Student: The target is an MmcQ/YjbR family DNA-binding protein: MATTWADVDELAGRLPGAEARVAHEGSPAWHAGRHTFARLRWDDDGRELVQVWTGEMDTEPALADRRDTFVRIDTFRYRVTMWARLDRLDRSELAELLLESYDIRGGRRRRGTTGLDDLLR

The starting nanobody, numbered sequentially along its chain, is: QVQLVESGGGLVQAGGSLRLSCAASGRTSGIVNTAWFRQAPGKEREFVAAVLRSGYTYYADSVKGRFTISRDNAKNTVFLQMNSLKPEDTAVYYCAALDPPRGGDFPPENYYWGQGTQVTVSS

Co-folded model of the target and the binder:
């Protein structure tokens, strides 16, 4: 099943201490404390994309396999984020991306034993 | 290239309702994500509500529960239903087509903006 930003809200909202915010410019995001871990983007056709932080293991070979889903952000300052088309993810994939990004952005200390199974319940 | 025309503003007493429209014309292909912003005198422009291609909607906290954004896909028109209006809602309301950012954040100068419509809520 394709996902939308509503699925991001549902899954991210289950992460301890996660807070939804809307930037002054109108972009919604999810925060772990002061750090963003998921941010809404869109492509030229207006399709929803989620921007997430990823580990170095999400490098070029993985992106090459799924370039219709994942967009490399070479010009982005950190090179550790990517944008994923929400309409090309299922909920399980989205939950994995959100949990990893949350952990990278400092949420790991907050989540205790909350894991993927808790997000997908 | 994209032209956005707001309408439906006016004067209304506190507690009243108004419905704003944002009609898009010109080269609107692929531009479906739409938001409303507002600017009161002496204040910075602020986000009000948005509707995305998927139909997902979201709102500023100050208007949640009172305002409803919707889209008529057939007419390429977005509406903002404003209920339970307060004097604090007095502002020029702008619609914006949320064009994709290039290599960065959502710089609002890259959006396509309408000319604005005045909403005045008297006490």
């Amino acid at each position: 099943m394709a996902t939308t930003w509503a699925d991001v809200d549902e899954l991210a909202g289950r992460l301890p201490g996660a807070e939804a915010r809307v930037a002054h410019e109108g972009s919604p995001a999810w925060h772990a404390g002061r750090h963003t871990f998921a941010r809404l983007r869109w492509d030229d056709d207006g399709r929803e994309l989620v921007q997430v932080w990823t580990g170095e293991m999400d490098t070029e070979p993985a992106l090459a396999d799924r370039r219709d889903t994942f967009v490399r952000i070479d010009t982005f300052r950190y090179r550790v984020t990517m944008w994923a088309r929400l309409d090309r993810l299922d909920r399980s994939e989205l939950a994995e991306l959100l949990l990893e990004s949350y952990d990278i952005r400092g949420g790991r200390r907050r989540r205790g034993t909350t894991g993927l199974d808790d997000l997908l319940r | 290239q994209v032209q956005l025309v707001e309408s439906g503003g006016g004067l209304v007493q506190a507690g009243g309702s108004l419905r704003l429209s944002c009609a898009a014309s010109g080269r609107t292909s692929g531009i479906v994500n739409t938001a409303w912003f507002r600017q009161a005198p002496g204040k910075e422009r602020e986000f009000v509500a948005a509707v995305l291609r998927s139909g997902y909607t979201y709102y500023a906290d100050s208007v949640k529960g009172r305002f409803t954004i919707s889209r008529d896909n057939a007419k390429n028109t977005v509406f903002l239903q404003m209920n339970s209006l307060k004097p604090e809602d007095t502002a020029v309301y702008y619609c914006a087509a949320l064009d994709p950012p290039r290599g960065g954040d959502f710089p609002p100068e890259n959006y396509y903006w309408g000319q604005g419509t005045q909403v005045t809520v008297s006490s």

Tutor: The structures and binding effects here are computed estimates, still to be confirmed by experiment.

Student: What does Y58I+P100I+D105N do? In the binder's CDR2, Y58 lies against target V22, G26 and P28 and hydrogen-bonds to the G26 backbone. In CDR3, P100 touches target W42, D43 and D44, and D105 forms salt bridges with target R39 and R41.

Tutor: This variant is predicted to bind far worse than the start, with no reliable pose. It removes an aromatic ring, a backbone constraint and a charge, any of which could matter.

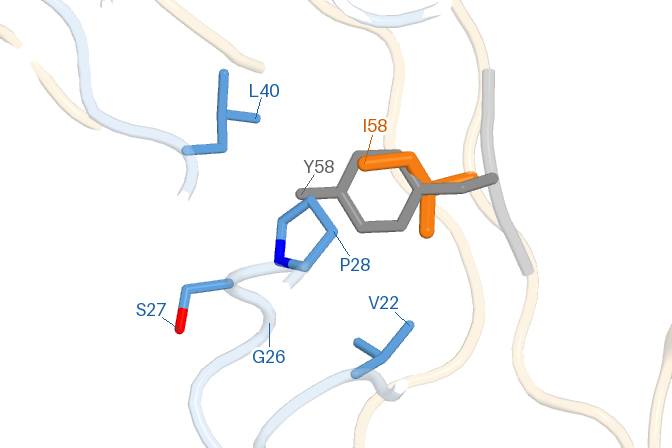
Y58I overlaid on the starting pose near target V22, G26 and P28, with the old side chain gray, the new one orange and target residues blue. The close-ups each come from a single predicted structure, whose polar contacts are dashed; the text follows the consensus of the predictions, so the two can differ.

Student: And Y58D+L98R+G103A+F106W? Besides Y58, this changes CDR3 residues L98, on target W42, F106, on target R41, and G103, which has no steady contact.

Tutor: It comes out far behind in the prediction and cannot be placed confidently. Putting charges where side chains packed against nonpolar surface may be costly.

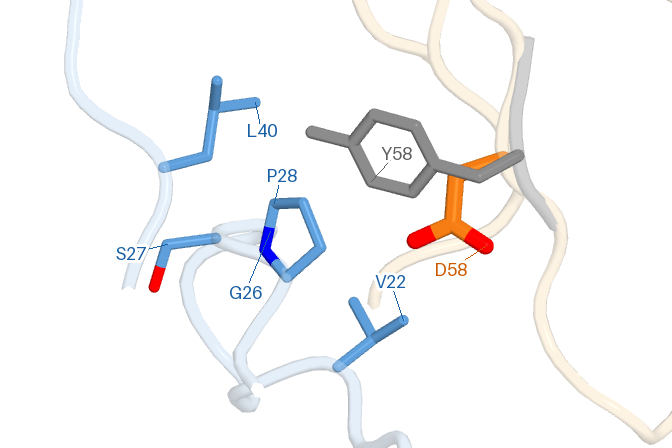
Y58D overlaid on the starting pose near target V22, G26 and P28.

Student: What about P101S alone? This CDR3 proline rests on target R41 and W83.

Tutor: It is predicted to bind better and becomes the current lead. S101 only grazes target D44, but binder V32 and L52 gain contact with target W42, while L52 leaves target E48 and binder R53 loses its bond to target D45. Removing the rigid proline may let the loops resettle around W42.

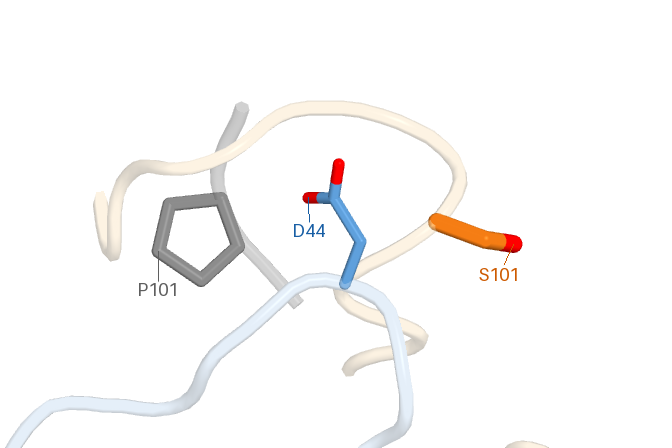
P101S near target D44, with the old binder overlaid on the new pose.

Student: Keeping that, what does S54D do? In CDR2, S54 just brushes target E48.

Tutor: The variant is predicted to bind far worse, with no dependable pose. Repulsion from E48 may contribute in this setting, but so faint a contact explains little.

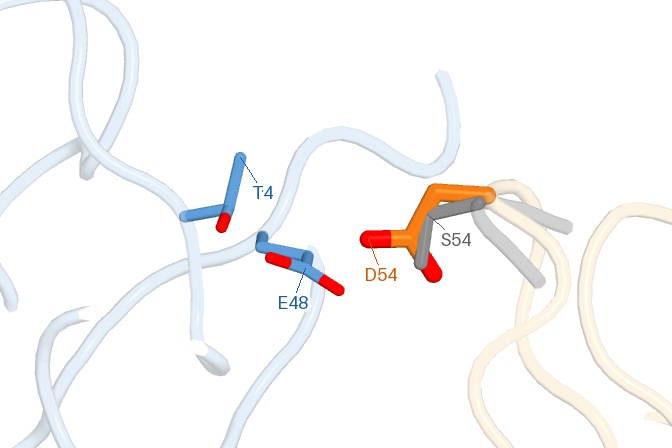
S54D near target T4 and E48.

Student: How about Y56E+Y58N+L98H? CDR2's Y56 lies on target W5 and hydrogen-bonds to target D9, while binder Y58 and L98 have their original contacts.

Tutor: It falls far behind in the prediction, and its placement is uncertain. Smaller polar residues probably cannot replace the tyrosine rings, and glutamate could repel D9.

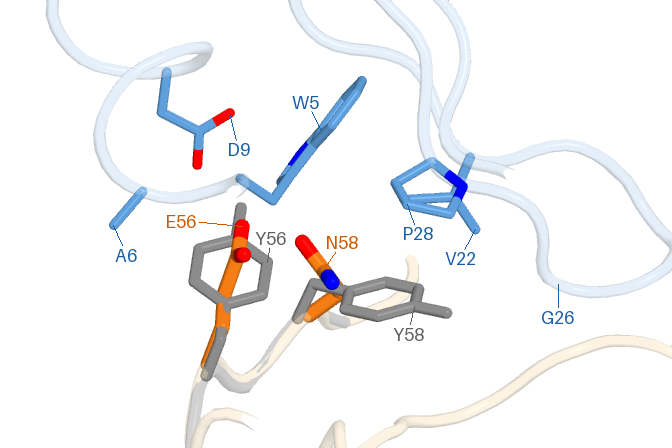
Y56E and Y58N overlaid on the earlier pose near target W5, D9, V22 and P28.

Student: And L52M+Y56L+Y111M? Alongside Y56, this replaces CDR2's L52, against target L40 and W42, and CDR3's Y111, hydrogen-bonded to the target's E25 backbone.

Tutor: It is predicted to bind much worse, without a convincing pose. All the new residues are hydrophobic, suggesting that shape or hydrogen bonding matters too.

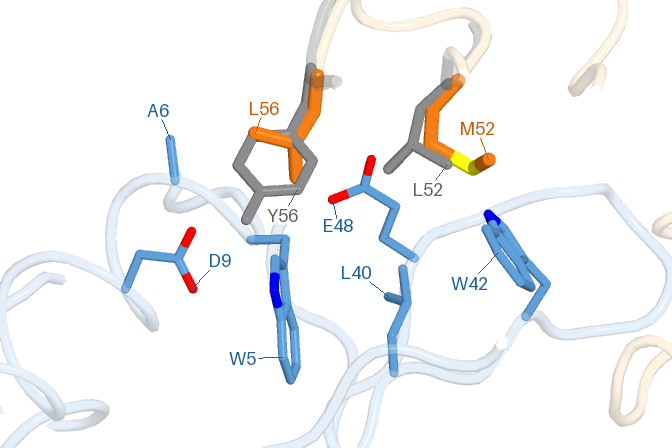
L52M and Y56L overlaid on the earlier pose near target W5, D9, L40 and W42.

Student: What if Y111F simply removes the hydroxyl from the residue bonded to target E25?

Tutor: Predicted binding is about the same, so the current lead stays. F111 loses the bond and meets target W42, while binder V32 loses its contacts and binder N33 bonds to target G46. The E25 bond seems dispensable, or the new contacts compensate.

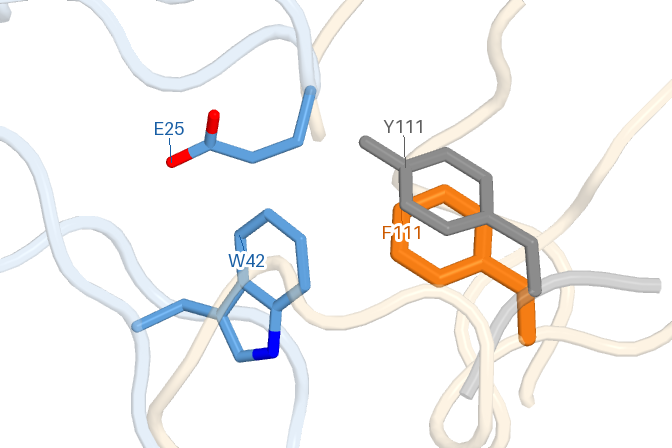
Y111F near target E25 and W42.

Student: What of V32I+L98A+Y111P? CDR1's V32 touches target W42 and G46, binder L98 also touches W42, and Y111 has its backbone bond.

Tutor: That comes out far behind in the prediction. The pose shifts, I32 keeps only G46, A98 and P111 make no lasting contact, and binder P100 leaves W42. Uncovering that tryptophan is a plausible cause.

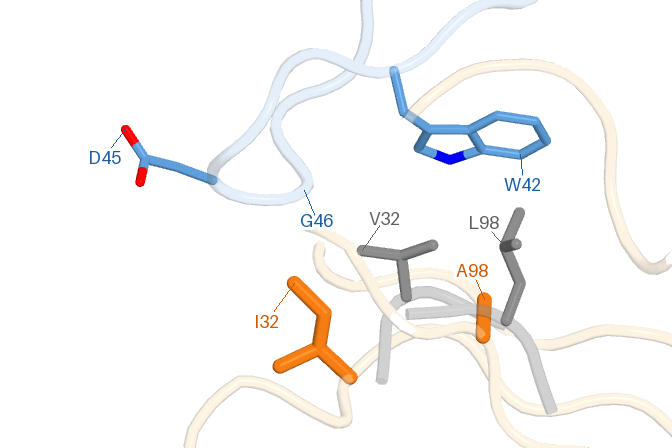
V32I and L98A near target W42, D45 and G46.

Student: How does T34S+P107S+P108E fare? In the current lead, none of these CDR1 and CDR3 residues steadily touches the target.

Tutor: It comes out ahead in the prediction, and all three replacements carry forward. They still make no steady contact, but binder G104 gains a backbone-to-backbone hydrogen bond with target W42, binder D105 meets target R41, and binder F106 reaches target P28. Losing the prolines may free CDR3 to fit, though no replacement is isolated.

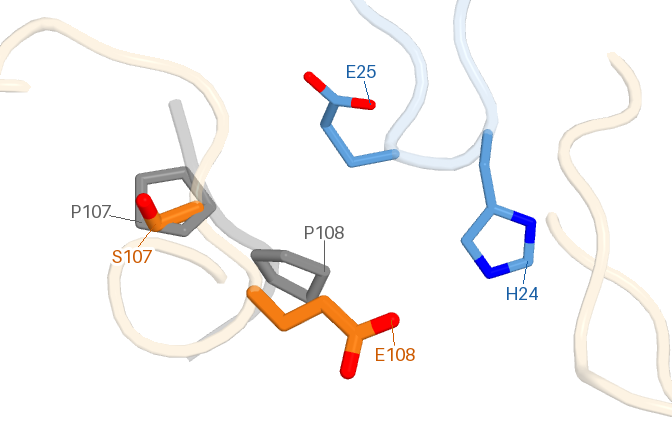
P107S and P108E near target H24 and E25.

Student: And V32I+S54D+Y58F? V32 touches target W42 and G46, S54 now hydrogen-bonds to target E48, and Y58 lies on target V22 and P28 while bonding to G26.

Tutor: The variant is predicted to bind far worse. I32 loses contact, D54 sits near the like-charged E48, and F58 keeps the packing without the bond. Binder Y56 also stops packing against target D9. The cost could be shared among these changes.

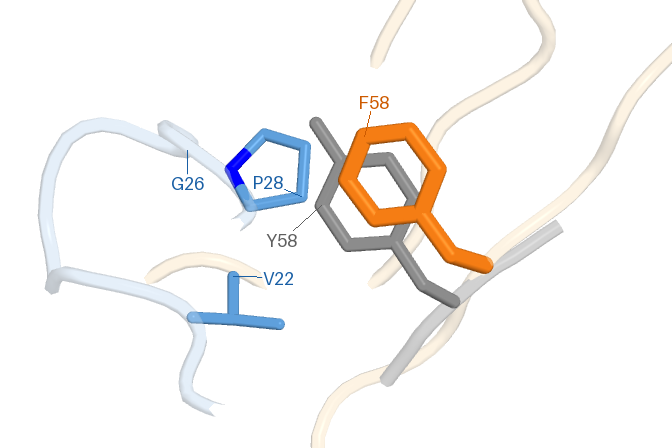
Y58F near target V22, G26 and P28.

Student: What about Y56P alone? Y56 covers target W5, A6 and D9 and hydrogen-bonds to D9.

Tutor: In the prediction it lands far behind. P56 makes no stable contact, and binder Y58 abandons target G26 to bond with W5 and D9. The tyrosine probably anchors CDR2 to this target helix, although proline may also distort the loop.

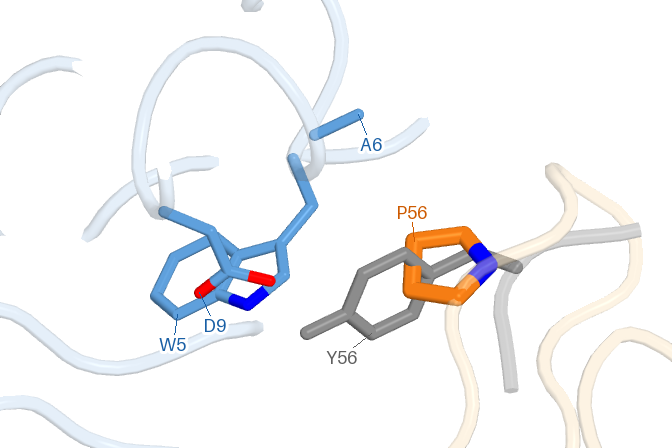
Y56P near target W5, A6 and D9.

Student: And V32P+Y58F+E109D+Y111F? Binder V32, Y58 and Y111 have the contacts already described, and CDR3's E109 has no steady partner.

Tutor: It is predicted to bind much worse. P32, D109 and F111 have no steady contacts, F58 moves to target P28 and L40, and binder F37 and F106 leave target E25. Since Y111F alone was neutral earlier, the other replacements or their combination seem likelier causes.

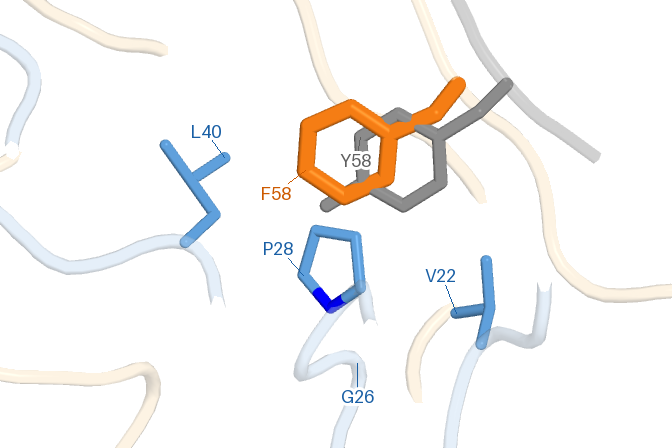
Y58F near target V22, G26, P28 and L40.

Student: What does G30S+N33V+S54D+T57I do? In CDR1, N33 grazes target W42, and in CDR2, S54 bonds to target E48. Binder G30 and T57 lack steady contacts.

Tutor: It is predicted to bind better and becomes the current lead. V33 rests against W42, S30 and I57 make no steady contact, and D54 sits near the like-charged E48. Valine's nonpolar fit to the tryptophan may outweigh that repulsion, but no replacement can be credited alone. The contacts do not settle why D54 is tolerated here.

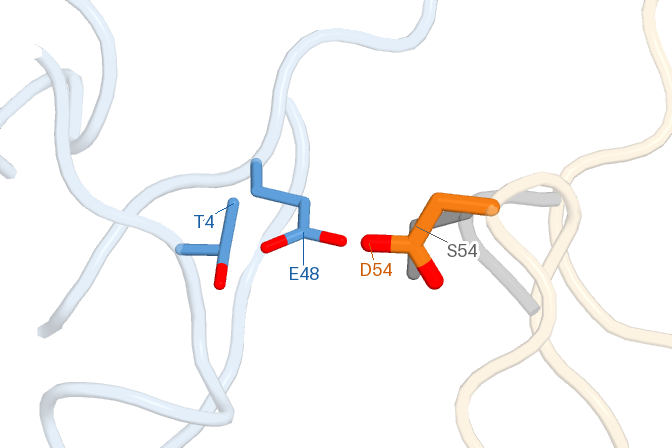
S54D near target T4 and E48.

Student: How about V33I+Y56G+F106M? V33 touches target W42, Y56 covers the helix, and F106 now spans target E25 through P28, L40 and W42.

Tutor: It comes out far behind in the prediction, with no trustworthy pose. Losing two broadly packed aromatic rings is the likely reason.

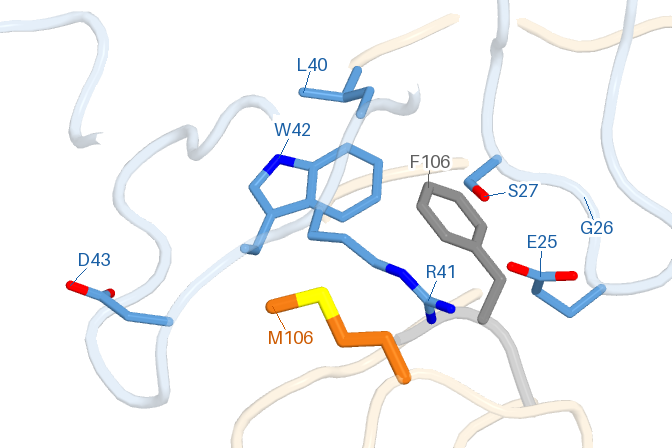
F106M near target E25, G26, L40 and W42.

Student: And Y58E+G104R+Y111I? These binder residues bond to the target backbone at G26, W42 and E25, respectively.

Tutor: This variant is predicted to bind far worse, and its pose is unresolved. Glutamate probably suits the nonpolar patch under Y58 poorly, and arginine may not fit where glycine approaches so closely.

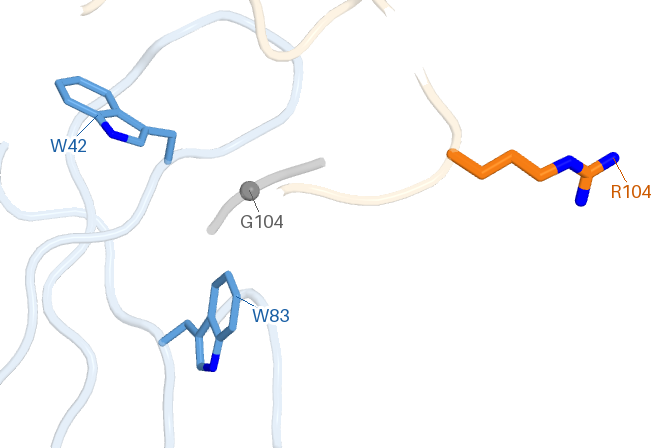
G104R overlaid on the earlier pose near target W42 and W83.

Student: What about Y56E+Y58R+D105N? The tyrosines hold the target's helix and its V22 and P28 patch, and D105 lies against target R41.

Tutor: The prediction puts it far behind, with no reliable placement. Exchanging both rings for charged side chains probably removes important packing, though D105N may contribute.

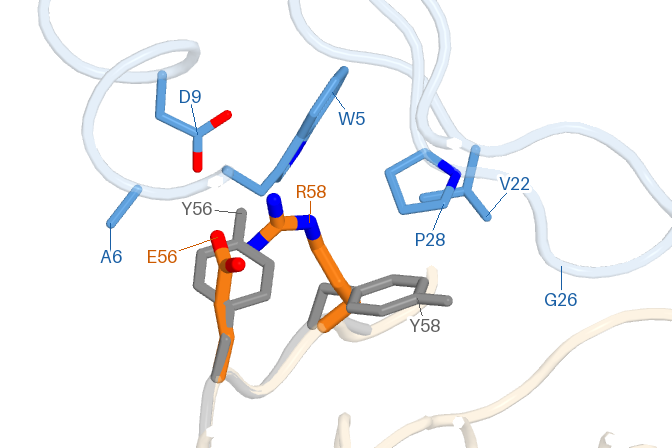
Y56E and Y58R overlaid on the earlier pose near target W5, D9, V22 and P28.

Student: Which design is best overall?

Tutor: The one carrying G30S+N33V+T34S+S54D+T57I+P101S+P107S+P108E is predicted to bind far better than the start, with a confidently modelled interface. Its sequence is: QVQLVESGGGLVQAGGSLRLSCAASGRTSSIVVSAWFRQAPGKEREFVAAVLRDGYIYYADSVKGRFTISRDNAKNTVFLQMNSLKPEDTAVYYCAALDPSRGGDFSEENYYWGQGTQVTVSS

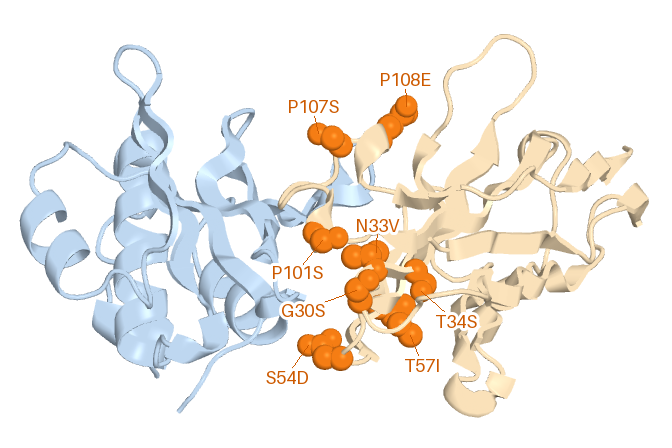
The final complex, with the target pale blue, the binder pale orange and side chains that differ from the start as orange spheres.

Student: So what does this target want from a binder?

Tutor: The predictions favor tyrosines at binder positions 56 and 58, each combining ring packing with a hydrogen bond: Y56 at target W5, A6 and D9, and Y58 at target V22, P28 and G26. Every variant replacing either falls far behind, although only Y56 is changed alone.

They also favor nonpolar cover for target W42, supplied by binder V32, V33, L52, P100 and the wide-reaching F106, with a small G104 bonding backbone to backbone. Framework F37 and F47 cover target E25, V22 and G26, and binder position 111 can accept tyrosine or phenylalanine.

Designs without the binder prolines at 101, 107 and 108 come out ahead, perhaps through a better CDR3 fit. The predictions argue against putting charges or prolines in place of the tyrosines, or stripping the packing from target W42. Aspartate at binder position 54, beside target E48, calls for caution, since it is tolerated in only one combination.